# Refining a minibinder for a Rhizobium DUF1902 protein

The binder covers a patch where strands, loops and a helix meet on its target, a DUF1902 domain-containing protein from Rhizobium. The structures and outcomes described here are computed predictions, plausible but untested by experiment.

Target sequence: MTTIKRYQVEQHTACDGWTNTWTEEEGGETTLQTFSSRAEAMAALTEFLEDLRVAVEAGDMAETYHRADFRVRAVRSRAGVEA

Starting binder: SEMKEMQLKLAELQRMFKEASSIRELEEFMSQLKRLQEELERVAQKPGPIARWIVRMMELHFKDLEEMYEEKLRELEQ

Co-folded model of the target and the binder:
């Protein structure tokens, strides 16, 4: 069994604590989004927060989040299949 | 937008839960929660990245509210 170090964006939630709230769909399955490096995860988080800011300014969503409730964390994953 | 309206309805429901002080009020809260869950399923049929994230966040809030409802109901029934 080989595992590799990956990174994910986590959000602090009242019920489950720090959890990965970023999902993607692949072949009808929902999976958690992870990244091969911390730098990639940080860049994705930065872009995501900018997208949220824009959506709030456009009236497309309410501002129900705080930037401090997001973090990047390392996780162990099986080698070789999905990001 | 439909997503913003869903978020605002959730905020109203959270206030309703905090203010509920009787079994009847908790039953009304749960009825409204179930309606909001059904509405979210319909609205979520138009997913973009932000919409998908909002749906996920609302689902987590629903889970939290359901757990708090069960706890508060037990306290009132004692």
């Amino acid at each position: 069994m080989t595992t590799i170090k990956r990174y994910q964006v986590e959000q602090h939630t009242a019920c489950d604590g720090w959890t990965n709230t970023w999902t993607e769909e692949e072949g009808g399955e929902t999976t958690l989004q992870t990244f091969s490096s911390r730098a990639e995860a940080m860049a994705a988080l930065t872009e995501f927060l900018e997208d949220l800011r824009v959506a709030v300014e456009a009236g497309d969503m309410a501002e129900t989040y705080h930037r401090a409730d997001f973090r990047v964390r390392a996780v162990r994953s099986r080698a070789g299949v999905e990001a | 937008s439909e997503m913003k309206e869903m978020q605002l309805k959730l905020a109203e429901l959270q206030r309703m839960f905090k203010e509920a002080s009787s079994i009847r009020e908790l039953e009304e809260f749960m009825s409204q929660l179930k309606r909001l869950q059904e509405e979210l399923e319909r609205v979520a049929q138009k997913p973009g990245p932000i919409a998908r994230w909002i749906v996920r966040m609302m689902e987590l809030h629903f889970k939290d509210l359901e757990e708090m409802y069960e706890e508060k109901l037990r306290e009132l029934e004692q």

The 78-residue binder meets the target through its first and third helices. Each round mutates the best design so far and is compared with it. Residues belong to the binder unless marked as the target's.

## Round 1: M57I + E67R

In helix 3, M57 rests against target Q11 and T21, while E67 grazes target C15. Would you expect M57I + E67R to help this binder engage the target?

Prediction: Yes, it should help, and both mutations carry forward.

I57 keeps only T21, and R67 has no lasting contact. Elsewhere, K4 and R52 gain hydrogen bonds to the target backbone and W53 reaches target M61, though K63 loses its salt bridge to target D16. The compact isoleucine may let the helix settle better, but neither mutation is tested alone.

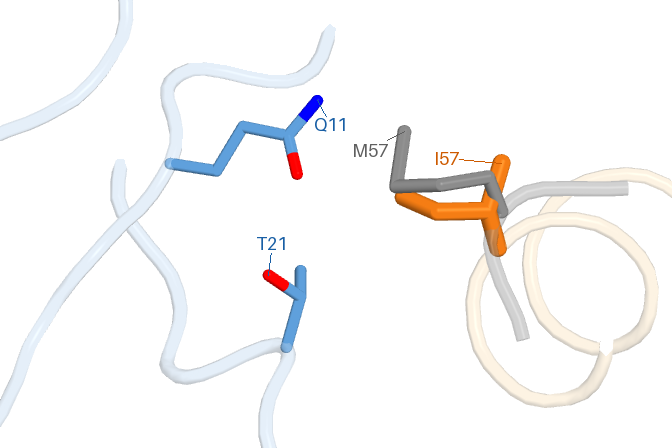
M57I beside target Q11 and T21, with the old side chain gray, the new one orange and target residues blue. Dashes in these pictures mark polar contacts in a single prediction; the text counts only contacts that most of the models share.

## Round 2: K4R + I57Y + L60V

K4, in helix 1, touches target M61 and makes a backbone hydrogen bond with target D60. I57 meets target T21, and L60 brushes the target loop around D16. How would binding shift with K4R + I57Y + L60V?

Prediction: It would likely weaken greatly, so all three are dropped.

R4 touches target M61 and A62, Y57 target Q11, and V60 target T13. R52 and W53 lose their hydrogen bonds, possibly because the bulky tyrosine displaces helix 3.

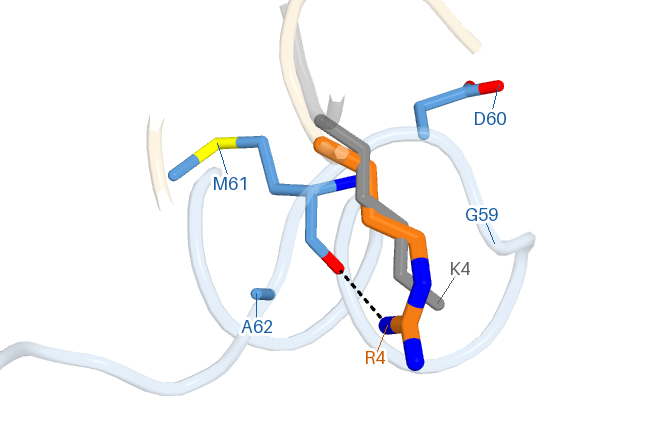
K4R beside target D60, M61 and A62.

## Round 3: K4R + I54F + M58N

K4 still lies along target D60 and M61, while I54 and M58 in helix 3 have no stable contacts. What is your verdict on K4R + I54F + M58N: tighter, looser or the same binding?

Prediction: Tighter. All three join the best design so far.

R4 keeps lysine's contacts, reaches target A62 and adds a hydrogen bond to the backbone of target M61. F54 skims that methionine, and N58 makes no contact. Arginine's broad tip may suit this loop's exposed backbone, although K4R also featured in round 2 and cannot take sole credit.

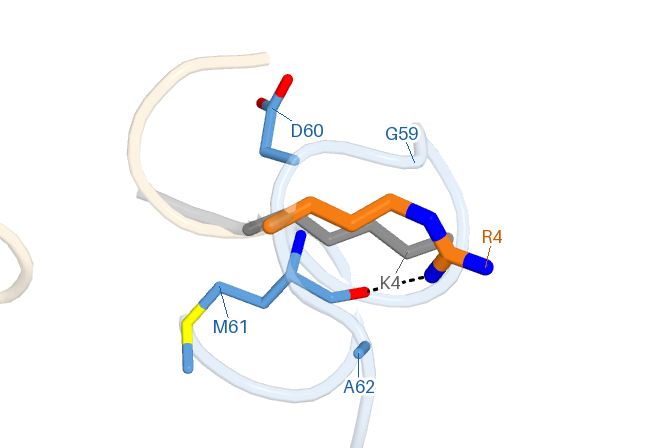
K4R next to the target loop from G59 to A62.

## Round 4: R4D + F54M

R4 hydrogen-bonds to the backbone of target D60 and M61, and F54 lightly touches M61. Should R4D + F54M help the binder engage?

Prediction: No, it should hinder engagement severely, and the pair is discarded.

The binder can no longer be placed reliably, so there are no new contacts to interpret. One possibility is that the short, negative aspartate loses arginine's reach and repels target D60.

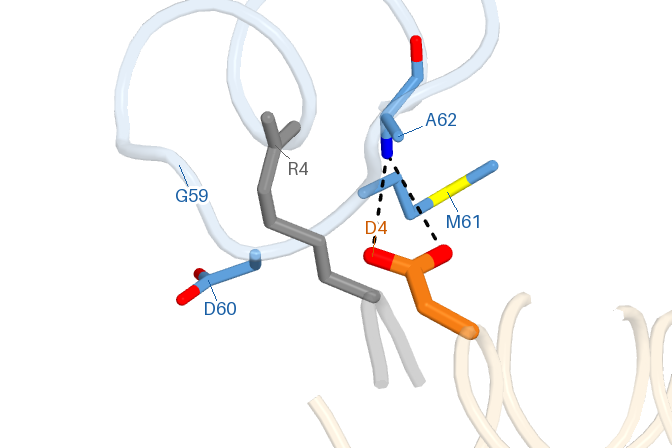
R4D near target D60, M61 and A62.

## Round 5: W53L + R67F

W53, in helix 3, hydrogen-bonds to target Q11 and nestles among target T21, F48, L52, M61 and Y65. R67 only brushes target C15. What would W53L + R67F do to binding?

Prediction: It would likely weaken sharply. Neither mutation stays.

Again, no dependable binding position emerges. Leucine is hydrophobic, but it lacks tryptophan's broad ring and hydrogen-bond donor, which probably matters more than the change at the peripheral position 67.

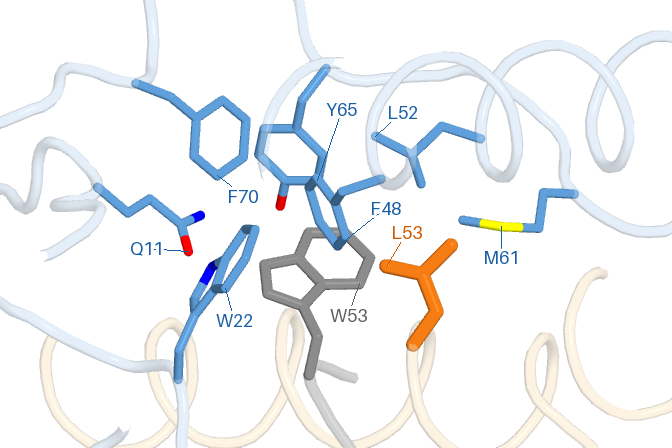
W53L among target Q11, F48, L52, M61 and Y65.

## Round 6: R52F + R56K

In helix 3, R52 and R56 hydrogen-bond to the backbone of target T23 and N20, respectively. R56 also lies against target T21, T23 and L32. Is binding tighter, looser or the same with R52F + R56K?

Prediction: Much looser, so both arginines remain.

F52 just reaches target T23, and K56 keeps only target T21. Both backbone bonds vanish, suggesting that this stretch of the target favors long hydrogen-bond donors with arginine's shape.

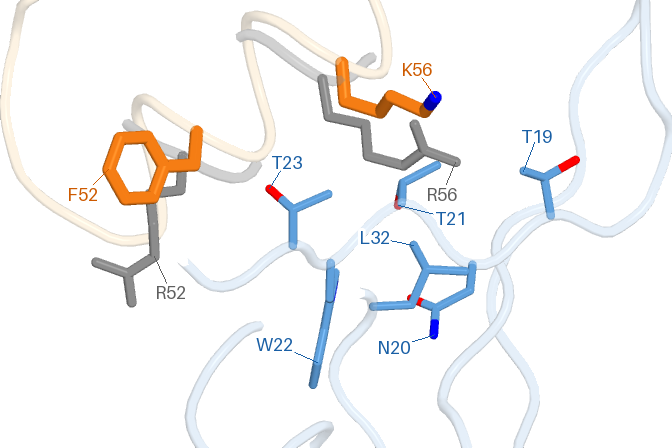
R52F and R56K beside target N20, T21, T23 and L32.

## Round 7: P49K + L60I

Early in helix 3, P49 grazes target F48. Farther along, L60 skims target T19 and T21. Would you expect P49K + L60I to aid engagement?

Prediction: Yes, it should help, and both mutations are kept.

K49 lies against target W22 and F48 and hydrogen-bonds to target Q33. I60 stays marginal, while I57 now meets target Q11. Lysine seems the likelier contributor, since its carbon chain can cover aromatic rings while its amine finds a polar partner.

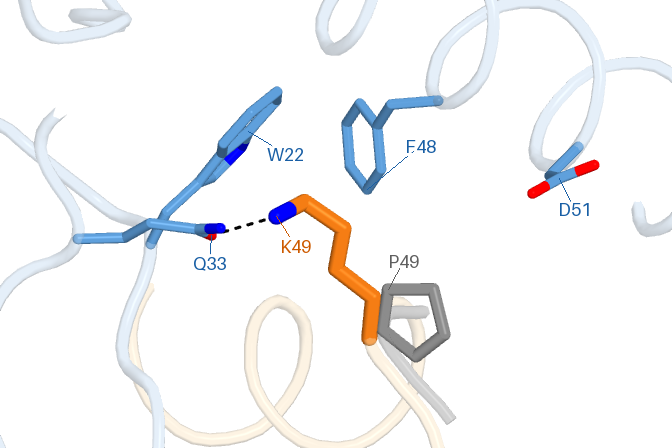
P49K beside target W22, Q33 and F48.

## Round 8: E12A + I50L + W53K

E12, in helix 1, has no regular target partner. I50, in helix 3, sits against target D51 and L52, and W53 contacts target Q11, F48, L52 and M61. How would binding respond to E12A + I50L + W53K?

Prediction: It would likely weaken, and the set is rejected.

The binder shifts. L50 adds target F48 and M61, and A12 touches nothing. K53 turns to target W22 and F48, while K49 loses its contacts. The new lysine appears to displace its neighbor without replacing tryptophan.

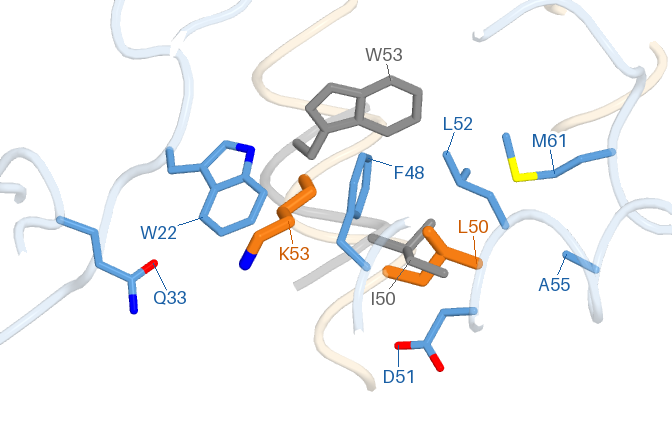
W53K and I50L near target W22, F48, D51 and L52.

## Round 9: I50L + E70A

I50 leans on target D51 and L52, while E70 in helix 3 has no steady partner. Does I50L + E70A make binding tighter, looser or the same?

Prediction: About the same, so the best design so far stands.

L50 trades target D51 for F48 and keeps L52, and A70 makes no contact. Either hydrophobic residue seems to fit at position 50, which points away from I50L as the problem in round 8.

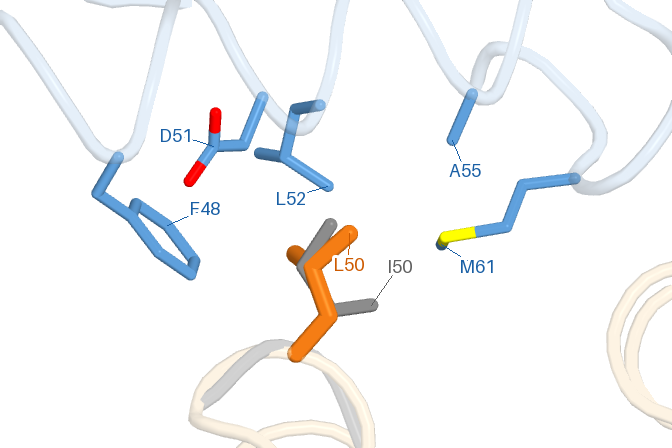
I50L beside target F48, D51 and L52.

## Round 10: Q32S + W53K

Q32, in helix 2, is not part of the interface. W53 links target Q11 to the hydrophobic patch around target F48. Should Q32S + W53K help the binder engage?

Prediction: No, it should hinder engagement greatly. Both are dropped.

S32 remains out of contact. K53 again takes target W22 and F48 as K49 lets go, and D64 comes near the like-charged target D16. Losing tryptophan is the likeliest cause, with charge repulsion perhaps adding to it.

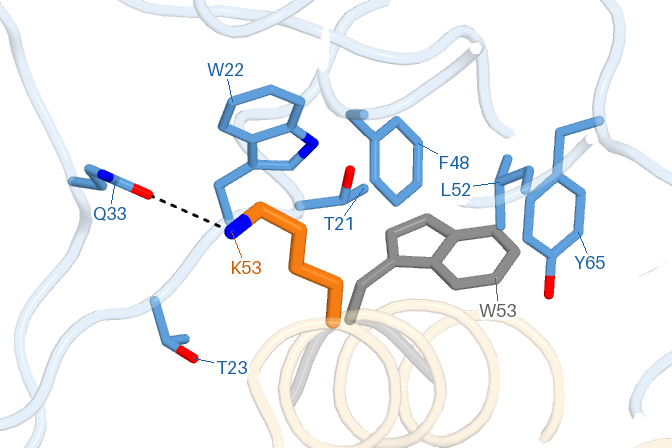
W53K near target W22, F48 and L52.

## Round 11: A11K + W53K

A11, in helix 1, makes no lasting contact, whereas W53 touches target Q11, F48, L52 and M61. Which way would binding move with A11K + W53K?

Prediction: It would likely weaken, and neither mutation is retained.

K11 forms a salt bridge with target E63, but Q7 loses its hydrogen bond to target T64. K53 takes target W22 and Q33 from K49. The added charge pair apparently cannot repay the loss of the aromatic ring.

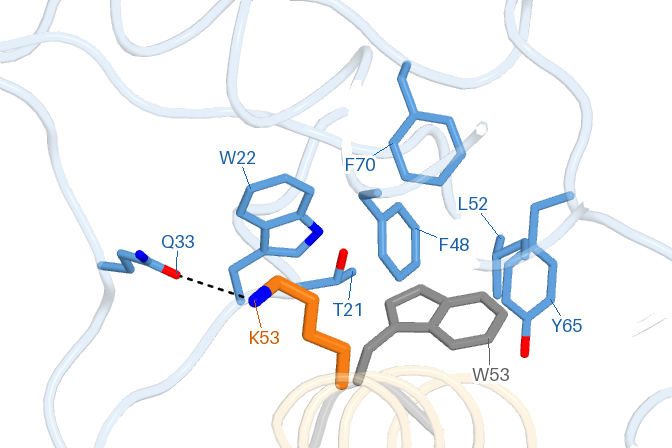
W53K beside target W22, Q33 and F48.

## Round 12: M3K + D64F

M3, in helix 1, brushes target D60 and M61. D64, in helix 3, rests on target C15. What is your verdict on M3K + D64F: tighter, looser or the same?

Prediction: Far looser, so the pair is set aside.

K3 meets target M61, F64 covers target A14 and C15, and R67 gains a salt bridge to target D16. I57 loses target Q11, but the contacts do not explain so large a decline.

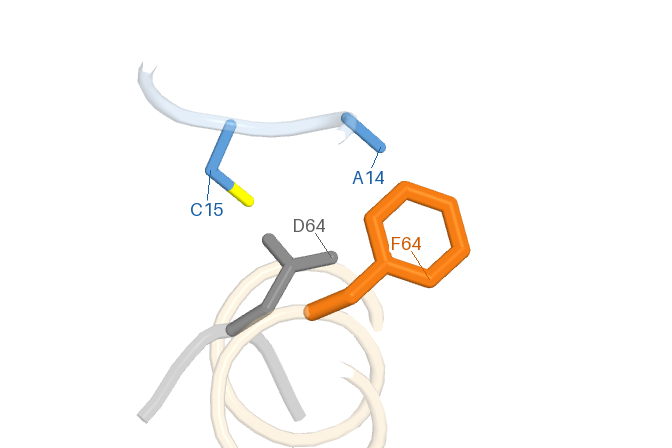
D64F beside target A14 and C15.

## Round 13: L10Y + W53K

L10, in helix 1, has no stable target contact. W53 holds its bond to target Q11 and its hydrophobic neighbors. Would you expect L10Y + W53K to improve engagement?

Prediction: No, it should hinder engagement. Both are discarded.

The binder shifts, Y10 finds no partner, and K53 takes over target W22, Q33 and F48 from K49. W53K has now fared poorly with each set of companions, which strongly suggests that it is the cause.

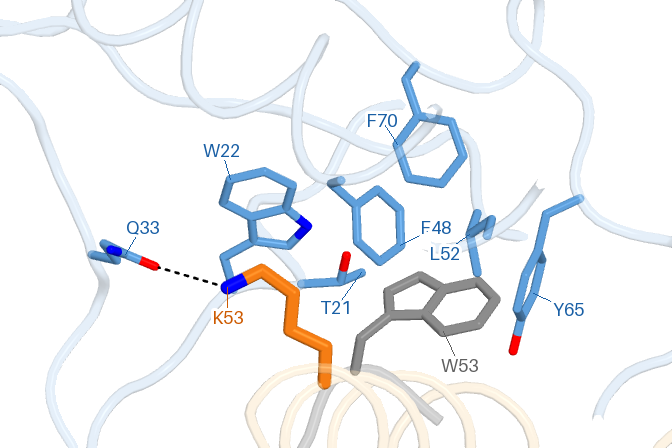
W53K among target W22, Q33, F48 and L52.

## Round 14: Q7I + I57G + K63N

Q7, in helix 1, lies along target M61 and hydrogen-bonds to target T64 and the backbone of target A62. I57 touches target Q11, and K63 has no steady partner. How would binding shift with Q7I + I57G + K63N?

Prediction: It would likely weaken greatly, and none is kept.

I7 touches the same residues as glutamine but cannot make its hydrogen bonds, and R4 loses its bond to target D60. G57 and N63 make no contact. Glycine may also destabilize helix 3, so both contacting helices could suffer.

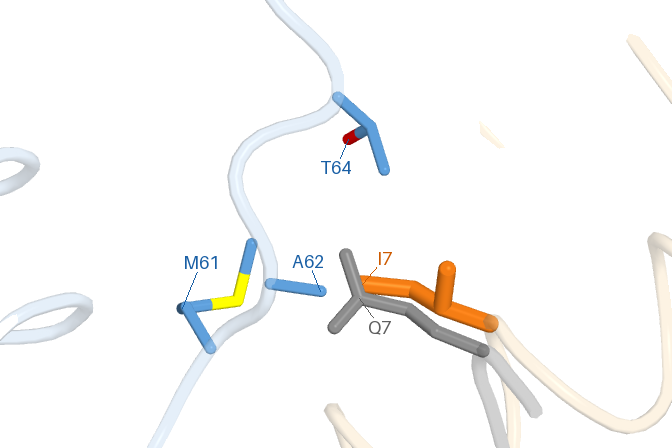
Q7I beside target M61, A62 and T64.

## Round 15: R56S + D64V

R56 bonds to the backbone of target N20 and lies against target T21. D64 touches target C15. Is binding tighter, looser or the same with R56S + D64V?

Prediction: Looser. The best design so far is unchanged.

S56 bonds to the backbone of target T21 instead, and V64 keeps target C15. R52 loses its bond to target T23, hinting that the long R56 helps position its neighbor.

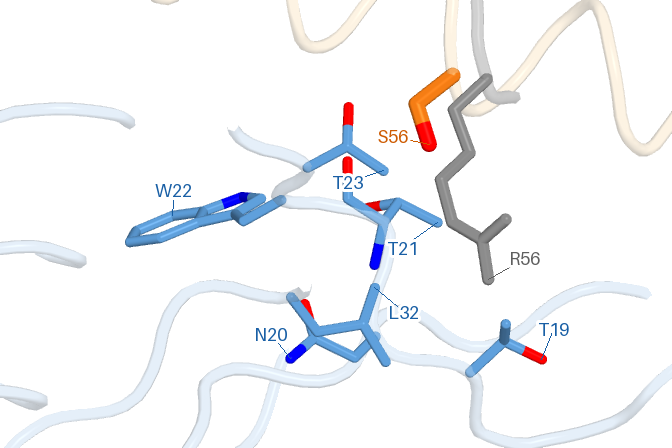
R56S near target N20, T21 and T23.

## Round 16: R56H + I60S + K63F

R56 contacts target N20 and T21, I60 skims the target loop around D16, and K63 has no regular partner. Should R56H + I60S + K63F help the binder engage?

Prediction: No, it should hinder engagement, so all three are dropped.

H56 touches target T21 and T23 without the N20 bond, and neither S60 nor F63 makes steady contact. R52 again loses its bond. Histidine may simply lack arginine's reach.

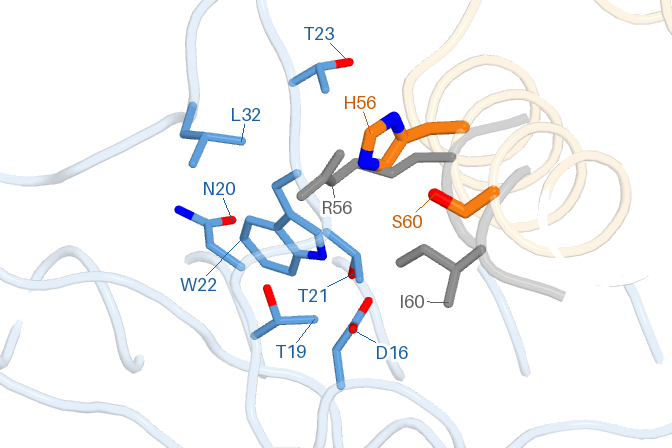
R56H and I60S near target D16, N20, T21 and T23.

## Round 17: R4I + D64Y

R4 touches target M61 and shares a backbone hydrogen bond with target D60. D64 sits against target C15. What would R4I + D64Y do to binding?

Prediction: It would likely weaken, and neither mutation carries forward.

I4 contacts target G59, D60 and M61 but loses the backbone bond, while Y64 keeps target C15. Hydrophobic contact seems a poor substitute for the polar fit at position 4, though the tyrosine may share the blame.

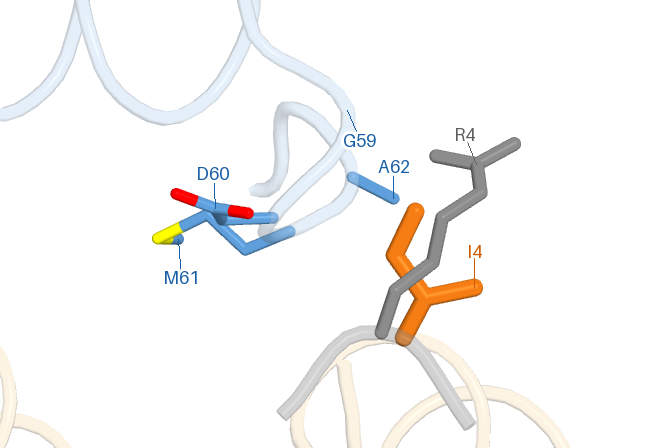
R4I beside target G59, D60 and M61.

## The final design

The overall best is the round 7 design, with K4R + P49K + I54F + M57I + M58N + L60I + E67R. It is predicted to bind far better than the starting design, and its modelled interface is confident.

Final sequence: SEMREMQLKLAELQRMFKEASSIRELEEFMSQLKRLQEELERVAQKPGKIARWFVRINEIHFKDLERMYEEKLRELEQ

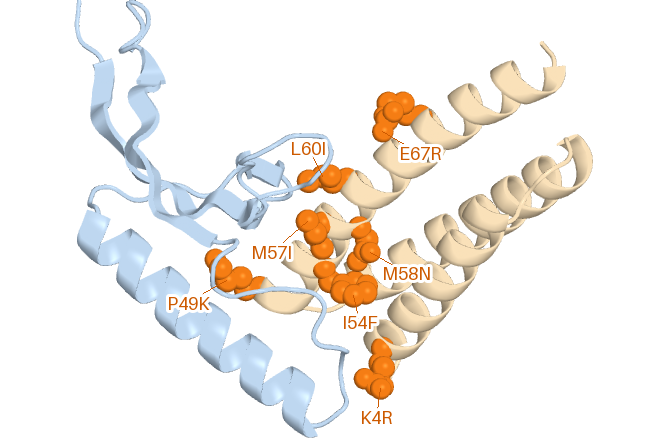
The whole final complex, with the target pale blue, the binder pale orange and side chains that differ from the start shown as orange spheres.

## What this target wants from a binder

The predictions favor a hydrophobic center surrounded by hydrogen bonds. Tryptophan at binder position 53 covers target F48, L52 and M61 while bonding to target Q11. Beside it, position 50 accepts isoleucine or leucine, and position 57 does best with isoleucine among the residues tried.

Around that center, the favored side chains are long and polar. K49 spans target W22, F48 and Q33, while R52 and R56 bond to the backbone of target T23 and N20. At the start of the binder, S1, R4 and Q7 hold the target loop from D60 to T64.

The predictions argue against leucine or lysine at 53, replacing the arginines at 52 and 56, aspartate or isoleucine at 4, isoleucine at 7, and tyrosine or glycine at 57. Hydrophobic replacements for D64, beside target C15, also appear only in designs that fare worse. Because every round combines mutations, these preferences are inferences, best supported at positions 53 and 56.